# Fitting a nanobody to a helical site on a DUF86 protein

A surface that mixes acidic and nonpolar side chains poses a chemical problem: a binder has to cover the greasy parts without leaving carboxylates stripped of water and short of hydrogen bonds. A largely helical site on a DUF86 domain-containing protein from Methanosarcinales presented this problem to a nanobody. All structures and binding outcomes here were computed, and none was measured in an experiment.

Target sequence: MPKKRDINLFFADILEAIDKIKEYTHGMGYEEFIRDKKTQDAVVRNLEIIGEAAKNIPDDVKEKYPEVNWKAITGMRDKLIHEYFGVSNPIVWETIAGDIPAFEAQIKEILETGKNTEVKGTLKSLRQKAEALGLTEEDVEKEIKAHRRKNEIRGFGMGTL

Starting nanobody: QVQLQESGGGLVQAGGSLRLSCAASERSFSINVMGWFRQAPGREREFLAQITSILGITYYAESVKDRTTISRDNAKNTVYLEMNNLNADDTGIYFCAAGSRGAGVGEEYYDYWGQGTQVTVSS

Predicted structure:
Amino acid sequence: MPKKRDINLFFADILEAIDKIKEYTHGMGYEEFIRDKKTQDAVVRNLEIIGEAAKNIPDDVKEKYPEVNWKAITGMRDKLIHEYFGVSNPIVWETIAGDIPAFEAQIKEILETGKNTEVKGTLKSLRQKAEALGLTEEDVEKEIKAHRRKNEIRGFGMGTL
Amino acid sequence: QVQLQESGGGLVQAGGSLRLSCAASERSFSINVMGWFRQAPGREREFLAQITSILGITYYAESVKDRTTISRDNAKNTVYLEMNNLNADDTGIYFCAAGSRGAGVGEEYYDYWGQGTQVTVSS
């Protein structure tokens, strides 16, 4: 039976690679992306890291979360590469604009639903910081609800690209 | 540009099932998510389900996830919504939508909308 700590270890490389993709493409539109070969290469590298990290997740962990399309995630590299033309930048863009934020939301929901100690610790830390800044408990609750609604309604940090 | 056409609406018996289709007029690389919304009379339009274009990642509104399936046929540029165990609260206009600004459940993430198809659930 996987423990909360084990789940975080398996997802750590994935979340880090997603954060890098978001950083590299921040404020960038489709037309800017297809003209920026350096960013394209960095993004593709991190997509490959995501696929490889997902392959390393044990099957018993993956079986607990059948709502995740693990085959699609681990096979992502094949979807990005055309046999004759190499990497398809339009497909890379569609992947980072839609699929990756949706995948990130699934991971974060898994971690939140598990009611893990790290989630409780994060909320405690936010309340401690809010008290030091003079914010009310209502202000903190609004931020928590906004974060959850952003993941559900807007979904994802990449969704504003 | 991209035009969306819903089909499959109409009168359905309570306890029955519904299968809607949404055909897109063309493939666009700027479209990265397709979804379904519905609107009951006098209410705000609500999100039901979405599916992403490359990896087919699905997300469902909590209220309907146990009885709803979204799927996609990329060869036909068509997205489907299946919903089982219908009741009167499912009556409304069902809209297909497509987004270019990332995956999200809010209407602001969807740029293209179909005309909608009426679904009426009778007892």
């Amino acid at each position: 039976m996987p423990k909360k700590r084990d789940i975080n270890l398996f997802f750590a490389d994935i979340l880090e690679a997603i954060d890098k993709i978001k950083e590299y493409t921040h404020g960038m539109g489709y037309e800017e992306f297809i003209r920026d070969k350096k960013t394209q290469d960095a993004v593709v590298r991190n997509l490959e890291i995501i696929g490889e990290a997902a392959k390393n997740i044990p099957d018993d962990v993956k079986e607990k979360y059948p709502e995740v399309n693990w085959k699609a995630i681990t096979g992502m590299r094949d979807k990005l590469i055309h046999e004759y033309f190499g990497v398809s930048n339009p497909i890379v863009w569609e992947t980072i604009a839609g699929d990756i934020p949706a995948f990130e939301a699934q991971i974060k929901e898994i971690l939140e639903t598990g009611k893990n100690t790290e989630v409780k610790g994060t909320l405690k830390s936010l309340r401690q910081k809010a008290e030091a800044l003079g914010l009310t408990e209502e202000d903190v609750e609004k931020e928590i609800k906004a974060h959850r609604r952003k993941n559900e309604i807007r979904g994802f940090g990449m969704g504003t690209l | 540009q991209v035009q969306l056409q819903e089909s499959g609406g109409g009168l359905v018996q309570a306890g029955g099932s519904l299968r809607l289709s949404c055909a897109a007029s063309e493939r666009s690389f700027s479209i990265n998510v397709m979804g379904w919304f519905r609107q009951a009379p006098g209410r705000e339009r609500e999100f039901l389900a979405q599916i992403t274009s490359i990896l087919g990642i699905t997300y469902y509104a909590e209220s309907v996830k146990d009885r709803t399936t979204i799927s996609r046929d990329n060869a036909k540029n068509t997205v489907y919504l299946e919903m089982n165990n219908l009741n009167a609260d499912d009556t409304g206009i069902y809209f297909c939508a497509a987004g270019s600004r990332g995956a999200g459940v809010g209407e602001e993430y969807y740029d293209y909308w179909g005309q909608g198809t009426q679904v009426t659930v009778s007892s």

Numbering runs sequentially along each chain and follows no antibody scheme. In the starting model, the nanobody's CDR1 lay against the target's Glu94, with Arg27 forming a salt bridge. CDR2 hydrogen-bonded to the target's Glu94 and Asp99 and covered the nonpolar residues nearby. Each design was built on the incumbent, the best so far, and compared with it.

## The three loops

The first design changed Ile31 to Leu and Leu55 to Glu. Ile31 had grazed the target's Glu94, while Leu55 had rested on the target's Ala72, Met76 and Asp99, with a backbone hydrogen bond to Asp99. With these substitutions, predicted binding was far poorer, and the complex could not be modelled reliably. A carboxylate beside nonpolar residues and another acid was a plausible cause, though Leu31 may have contributed.

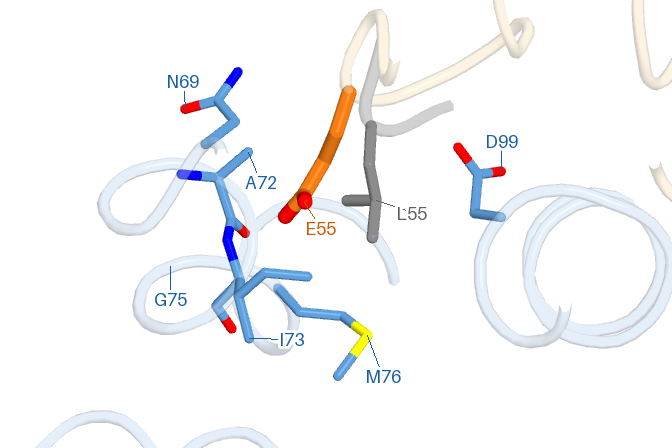
Leu55 to Glu near the target's Ala72, Met76 and Asp99, with the variant laid onto the earlier pose; old side chains are gray, new ones orange and target residues blue. In every panel, a dashed line is a polar contact in that particular model; the discussion ignores those that don't recur across predictions.

In CDR3, Gly102 to Leu was paired with Gly106 to Gln. The glycines had lightly touched the target's Ala97 and Arg154, respectively. Once the pair was introduced, modelled binding weakened. The nanobody shifted, Leu102 met the target's Pro101, and its Gln106 found no lasting partner. The loop may have needed the backbone freedom of one or both glycines.

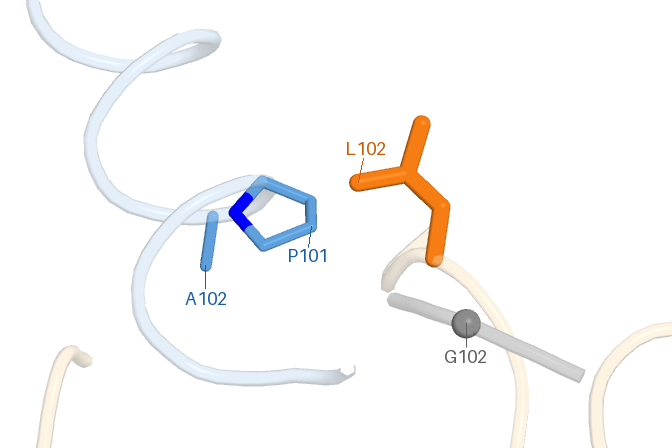
Gly102 to Leu beside the target's Pro101 and Ala102, with the old binder laid onto the new pose.

In CDR2, Ser53 to Arg came with Ile54 to Val. Ser53 had hydrogen-bonded to the target's Glu94, and Ile54 had lain against the target's Ile91 and Glu94, its backbone bonded to Asp99. Computationally, this design bound more favorably, and it became the incumbent. Arg53 leaned on Glu94, and Val54 kept the isoleucine's contacts. As the pose shifted, Phe29 reached the target's Tyr30, and Leu55 traded the target's Ala72 for Lys79. A positive charge near the acids or a trimmer side chain at 54 could have helped, but neither was tested alone.

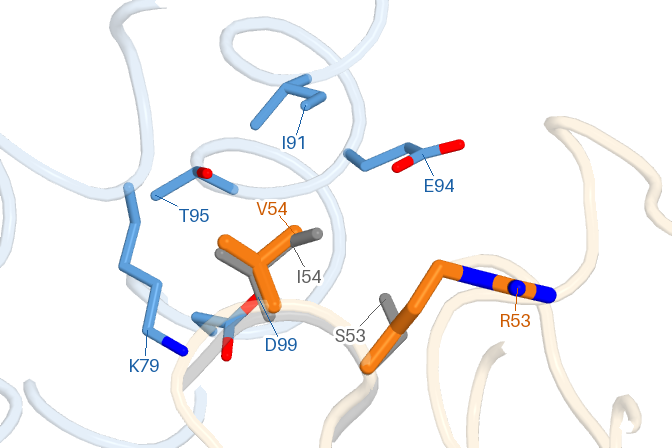
Ser53 to Arg and Ile54 to Val among the target's Ile91, Glu94 and Asp99.

## Where CDR1 meets CDR2

The next design combined Asn32 to Arg with Arg53 to Thr. Asn32 had brushed the target's Glu94, Ala97 and Gly98, and Arg53 had rested on Glu94. Engineered into the incumbent, the pair greatly loosened predicted binding and left no dependable pose. Arginine may have been too large so close to the helix, or its removal from 53 may have mattered.

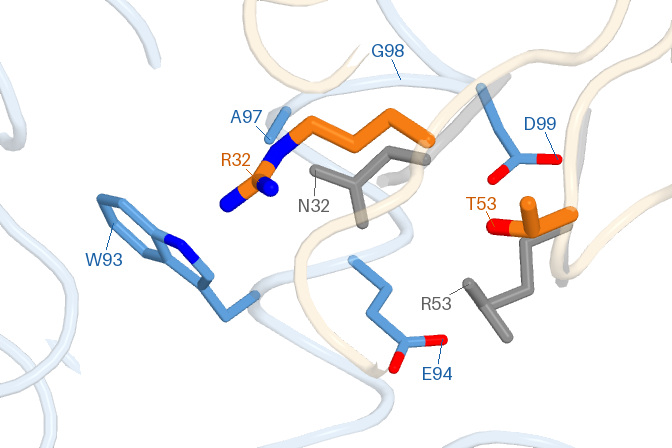
Asn32 to Arg and Arg53 to Thr near the target's Glu94, Ala97 and Gly98.

Val33 to Thr was then tried with Arg53 to Met. Val33 had made only slight contact with the target's Gly98, while Arg53 lay on the target's Glu94. Computed binding went down. Thr33 remained marginal, Met53 only skimmed the target's Asp99, and Leu55 lost the target's Lys79. Removing a positive charge from beside an acidic surface was one possible cost, and making position 33 polar was another.

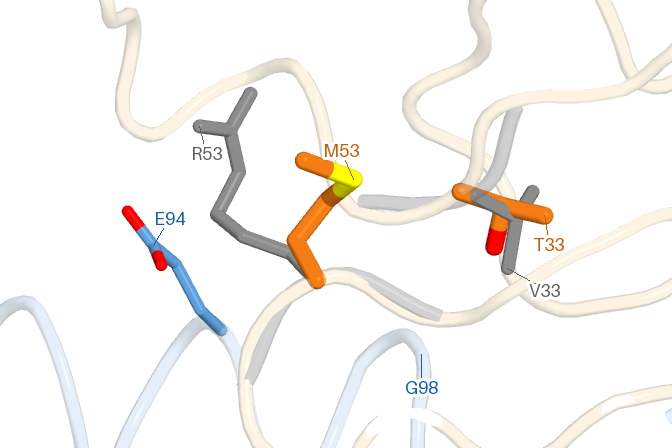
Arg53 to Met and Val33 to Thr by the target's Glu94 and Gly98.

Another design took Val33 to His and Val54 to Met. The first valine had been at the edge of the target's Gly98, and the second against its Ile91 and Glu94, with a backbone bond to Asp99. With both made, binding was expected to be much poorer, and no trustworthy pose emerged. Each replaced a compact, branched side chain with a longer one, so crowding at either position was conceivable.

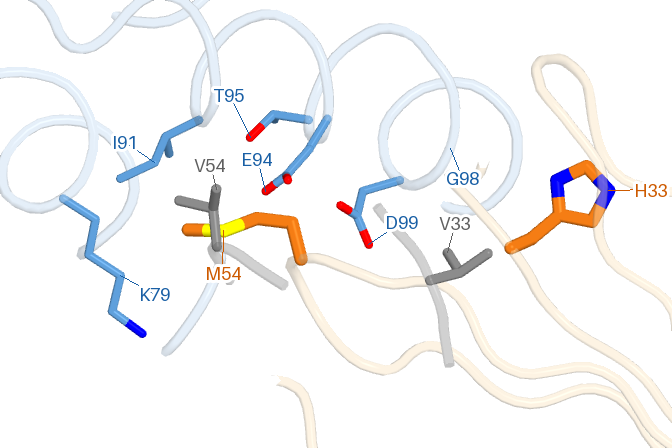
Val54 to Met and Val33 to His near the target's Ile91, Glu94 and Gly98.

## The CDR2 tip and the CDR3 edge

Leu55 to Tyr was made alone. The leucine had touched the target's Met76, Lys79 and Asp99. On introducing tyrosine, predicted binding weakened sharply. Yet the ring kept those neighbors, added the target's Ala72 and Thr95, and hydrogen-bonded to the backbone of Met76, while the backbone bond to Asp99 survived. The contacts did not explain the loss, though a rigid ring may have fitted awkwardly.

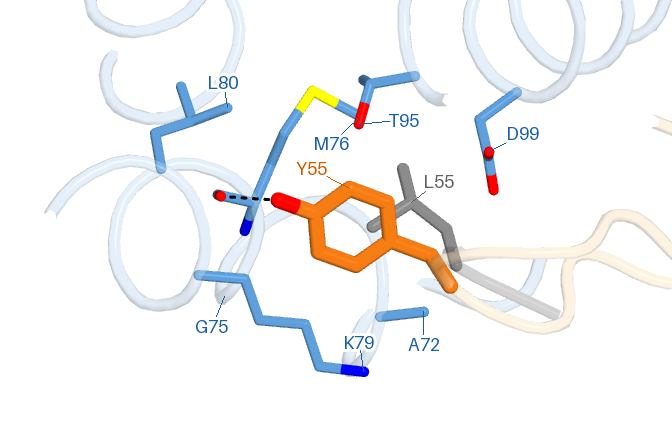
Leu55 to Tyr among the target's Ala72, Met76, Lys79, Thr95 and Asp99.

Val33 to Asn was combined with Ala103 to Ile. The old residues had barely reached the target's Gly98 and Pro101, respectively. In the calculation, this design bound less favorably than the incumbent. Asn33 stayed peripheral and Ile103 settled on the target's Ala102, but Thr58 lost a backbone hydrogen bond to the target's Gln106. Bulk at 103 may have nudged the loops, or polarity at 33 may have been unwelcome.

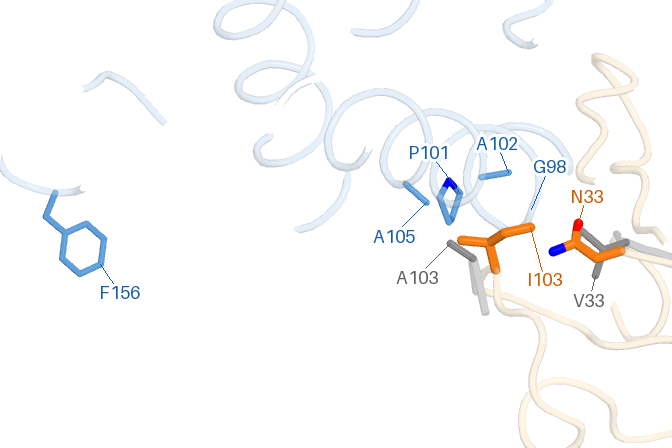
Ala103 to Ile and Val33 to Asn near the target's Gly98, Pro101 and Ala102.

Next came Val54 to Glu with Ala103 to Val. Val54 had sat against the target's Ile91 and Glu94, and Ala103 at the fringe of its Pro101. The substitutions severely loosened modelled binding, and the nanobody could not be placed with confidence. An acid between the target's Glu94 and Asp99 would probably be repelled, although Val103 could have shared the blame.

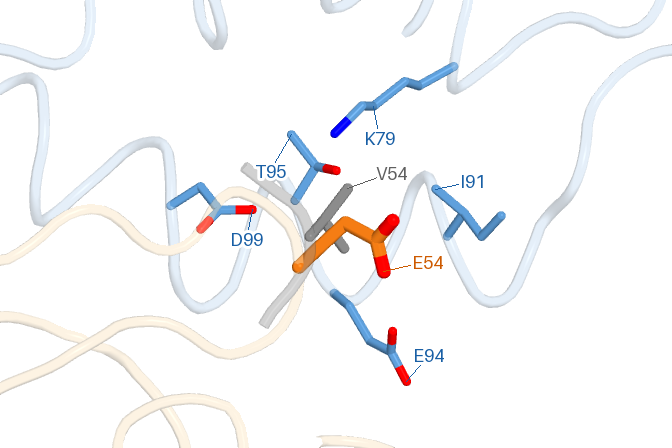
Val54 to Glu near the target's Ile91, Glu94 and Asp99.

Within CDR3, Arg101 to Gly accompanied Ala103 to Gly. Arg101 had glanced off the target's Met28, Trp93 and Ala97, and Ala103 off its Pro101. Predicted binding stayed about the same, so the incumbent was kept. Gly101 had no stable contact, and Gly103 hovered near the target's Pro101, Ala102 and Ala105. Tyr59 gained a hydrogen bond to the backbone of the target's Ala102, while Thr58 lost its bond to the target's Gln106. Gains and losses may have cancelled.

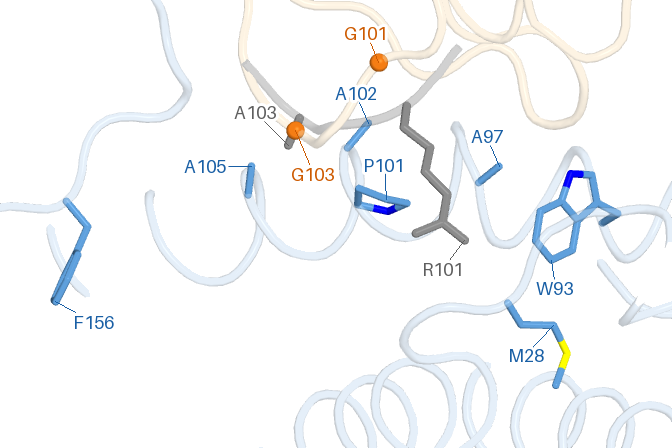
Arg101 to Gly and Ala103 to Gly along the target's Trp93, Ala97, Pro101 and Ala102.

Leu55 to Phe was another single substitution, again replacing the leucine that touched the target's Met76, Lys79 and Asp99. With it, computed binding was poorer. The ring spread onto the target's Ala72, Ile73 and Thr95 as well, while Thr58 lost its bond to the target's Gln106. Both aromatics had touched more of the target and fared worse, suggesting that leucine's shape mattered more than coverage. Tyrosine's hydroxyl seemed to add a further penalty.

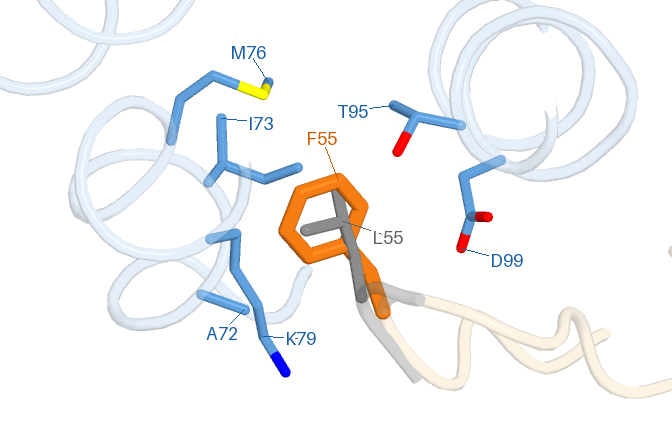
Leu55 to Phe among the target's Ala72, Ile73, Met76, Lys79 and Asp99.

Ala103 to Gly was then introduced alone, removing the methyl group that had grazed the target's Pro101. Predicted binding improved, and this design became the incumbent. Gly103 only brushed the target's Ala102, but Arg101 now rested on the target's Pro101, and Gly102 formed a backbone-to-backbone hydrogen bond with the target's Gly98. Glycine probably let the loop settle closer to the helix. Since the earlier double-glycine design had merely broken even, Arg101 appeared worth keeping.

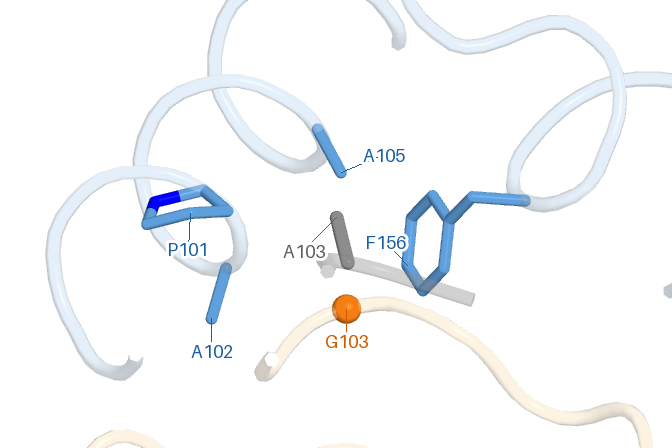
Ala103 to Gly beside the target's Pro101, Ala102 and Ala105.

## Around the target's Glu94 and Asp99

In CDR1, Phe29 to Ser was paired with Asn32 to Thr. Phe29 had covered the target's Tyr30, Pro90 and Glu94, and Asn32 had faintly touched its Glu94, Ala97 and Gly98. Computationally, the design bound more favorably and took over as incumbent. Ser29 stayed against Tyr30 and hydrogen-bonded to Glu94, while Thr32 sat more firmly on Glu94 and Ala97. Gly102 moved its backbone bond to the target's Ala97, and Arg101 left the target's Pro101. A hydroxyl may have suited the carboxylate better than a ring did, but the credit could not be divided.

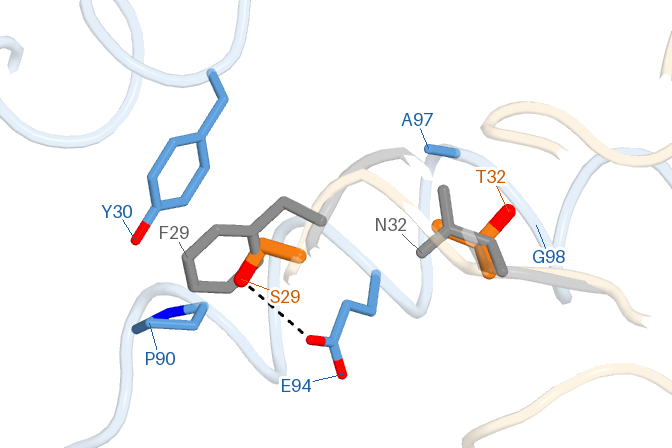
Phe29 to Ser and Asn32 to Thr near the target's Tyr30, Glu94 and Ala97.

Val54 to Leu altered only the residue that lay on the target's Ile91 and Glu94 and bonded through its backbone to Asp99. Engineered into the incumbent, it greatly loosened predicted binding. Leu54 kept Glu94 but lost Ile91 and the backbone bond, and Ser29 lost its hold on the target's Tyr30 and Glu94. Isoleucine, which is the same size, had been accommodated earlier, so the position probably needed branching close to the backbone.

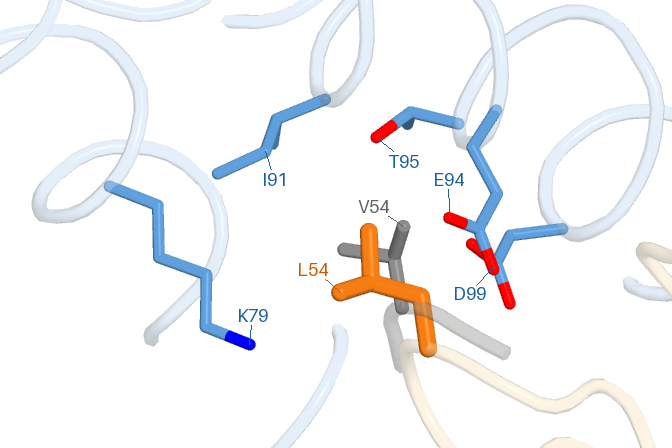
Val54 to Leu among the target's Ile91, Glu94, Thr95 and Asp99.

Ile57 to Tyr was tried with Ser100 to Lys. Ile57 had lain across the target's Asp99, Ala102 and Phe103, while Ser100 had just reached its Ala97. Modelled binding fell steeply. Tyr57 kept Phe103 but left Asp99 and Ala102 for the target's Val68, Asn69 and Gln106, hydrogen-bonding to the backbone of Asn69. Lys100 remained marginal. The ring may have been too large for isoleucine's place, though the lysine could not be ruled out.

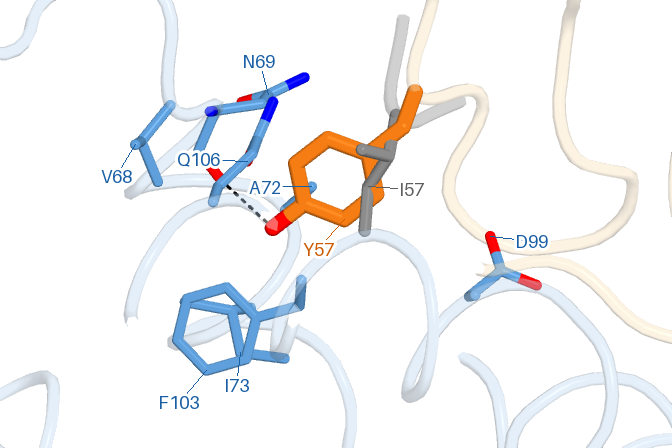
Ile57 to Tyr near the target's Val68, Asn69, Asp99, Phe103 and Gln106.

## What the target asked of a binder

The best design overall carried Phe29 to Ser, Asn32 to Thr, Ser53 to Arg, Ile54 to Val and Ala103 to Gly. It was predicted to bind far better than the starting nanobody, with a confidently modelled interface.

Final nanobody: QVQLQESGGGLVQAGGSLRLSCAASERSSSITVMGWFRQAPGREREFLAQITRVLGITYYAESVKDRTTISRDNAKNTVYLEMNNLNADDTGIYFCAAGSRGGGVGEEYYDYWGQGTQVTVSS

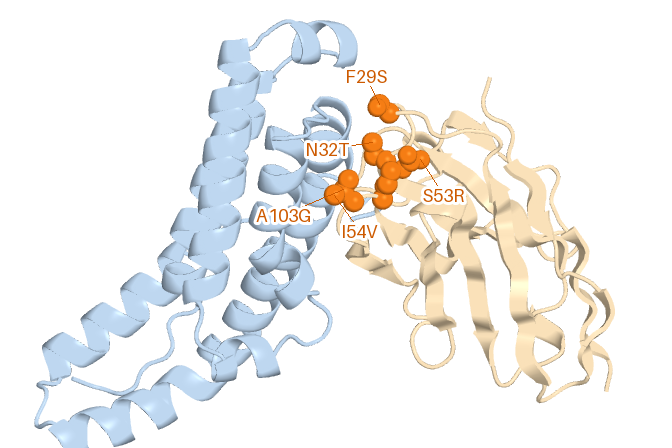
The final complex, with the target pale blue, the binder pale orange and the side chains that differ from the start as orange spheres.

The predictions favored meeting the target's acids with well-placed polar groups. Its Glu94 took a salt bridge from Arg27 and a hydrogen bond from Ser29, with compact Thr32 alongside. Its Asp99 took hydrogen bonds from Thr52 and the backbones of binder residues 54 and 55. Arg53 was retained, though its own contribution remained uncertain.

Around these bonds, the models preferred aliphatic side chains of particular shapes: valine or isoleucine at 54 against the target's Ile91, leucine at 55 against its Ala72 and Met76, and isoleucine at 57 against its Ala102 and Phe103. In CDR3 they favored glycine at 103, with Gly102 bonding to the target's backbone.

The clearest substitutions to avoid were leucine at 54 and aromatic rings at 55. On the weaker evidence of paired changes, the predictions also disfavored acids at 54 or 55, polar residues at 33, and added bulk at 32, 57, 102 or 103.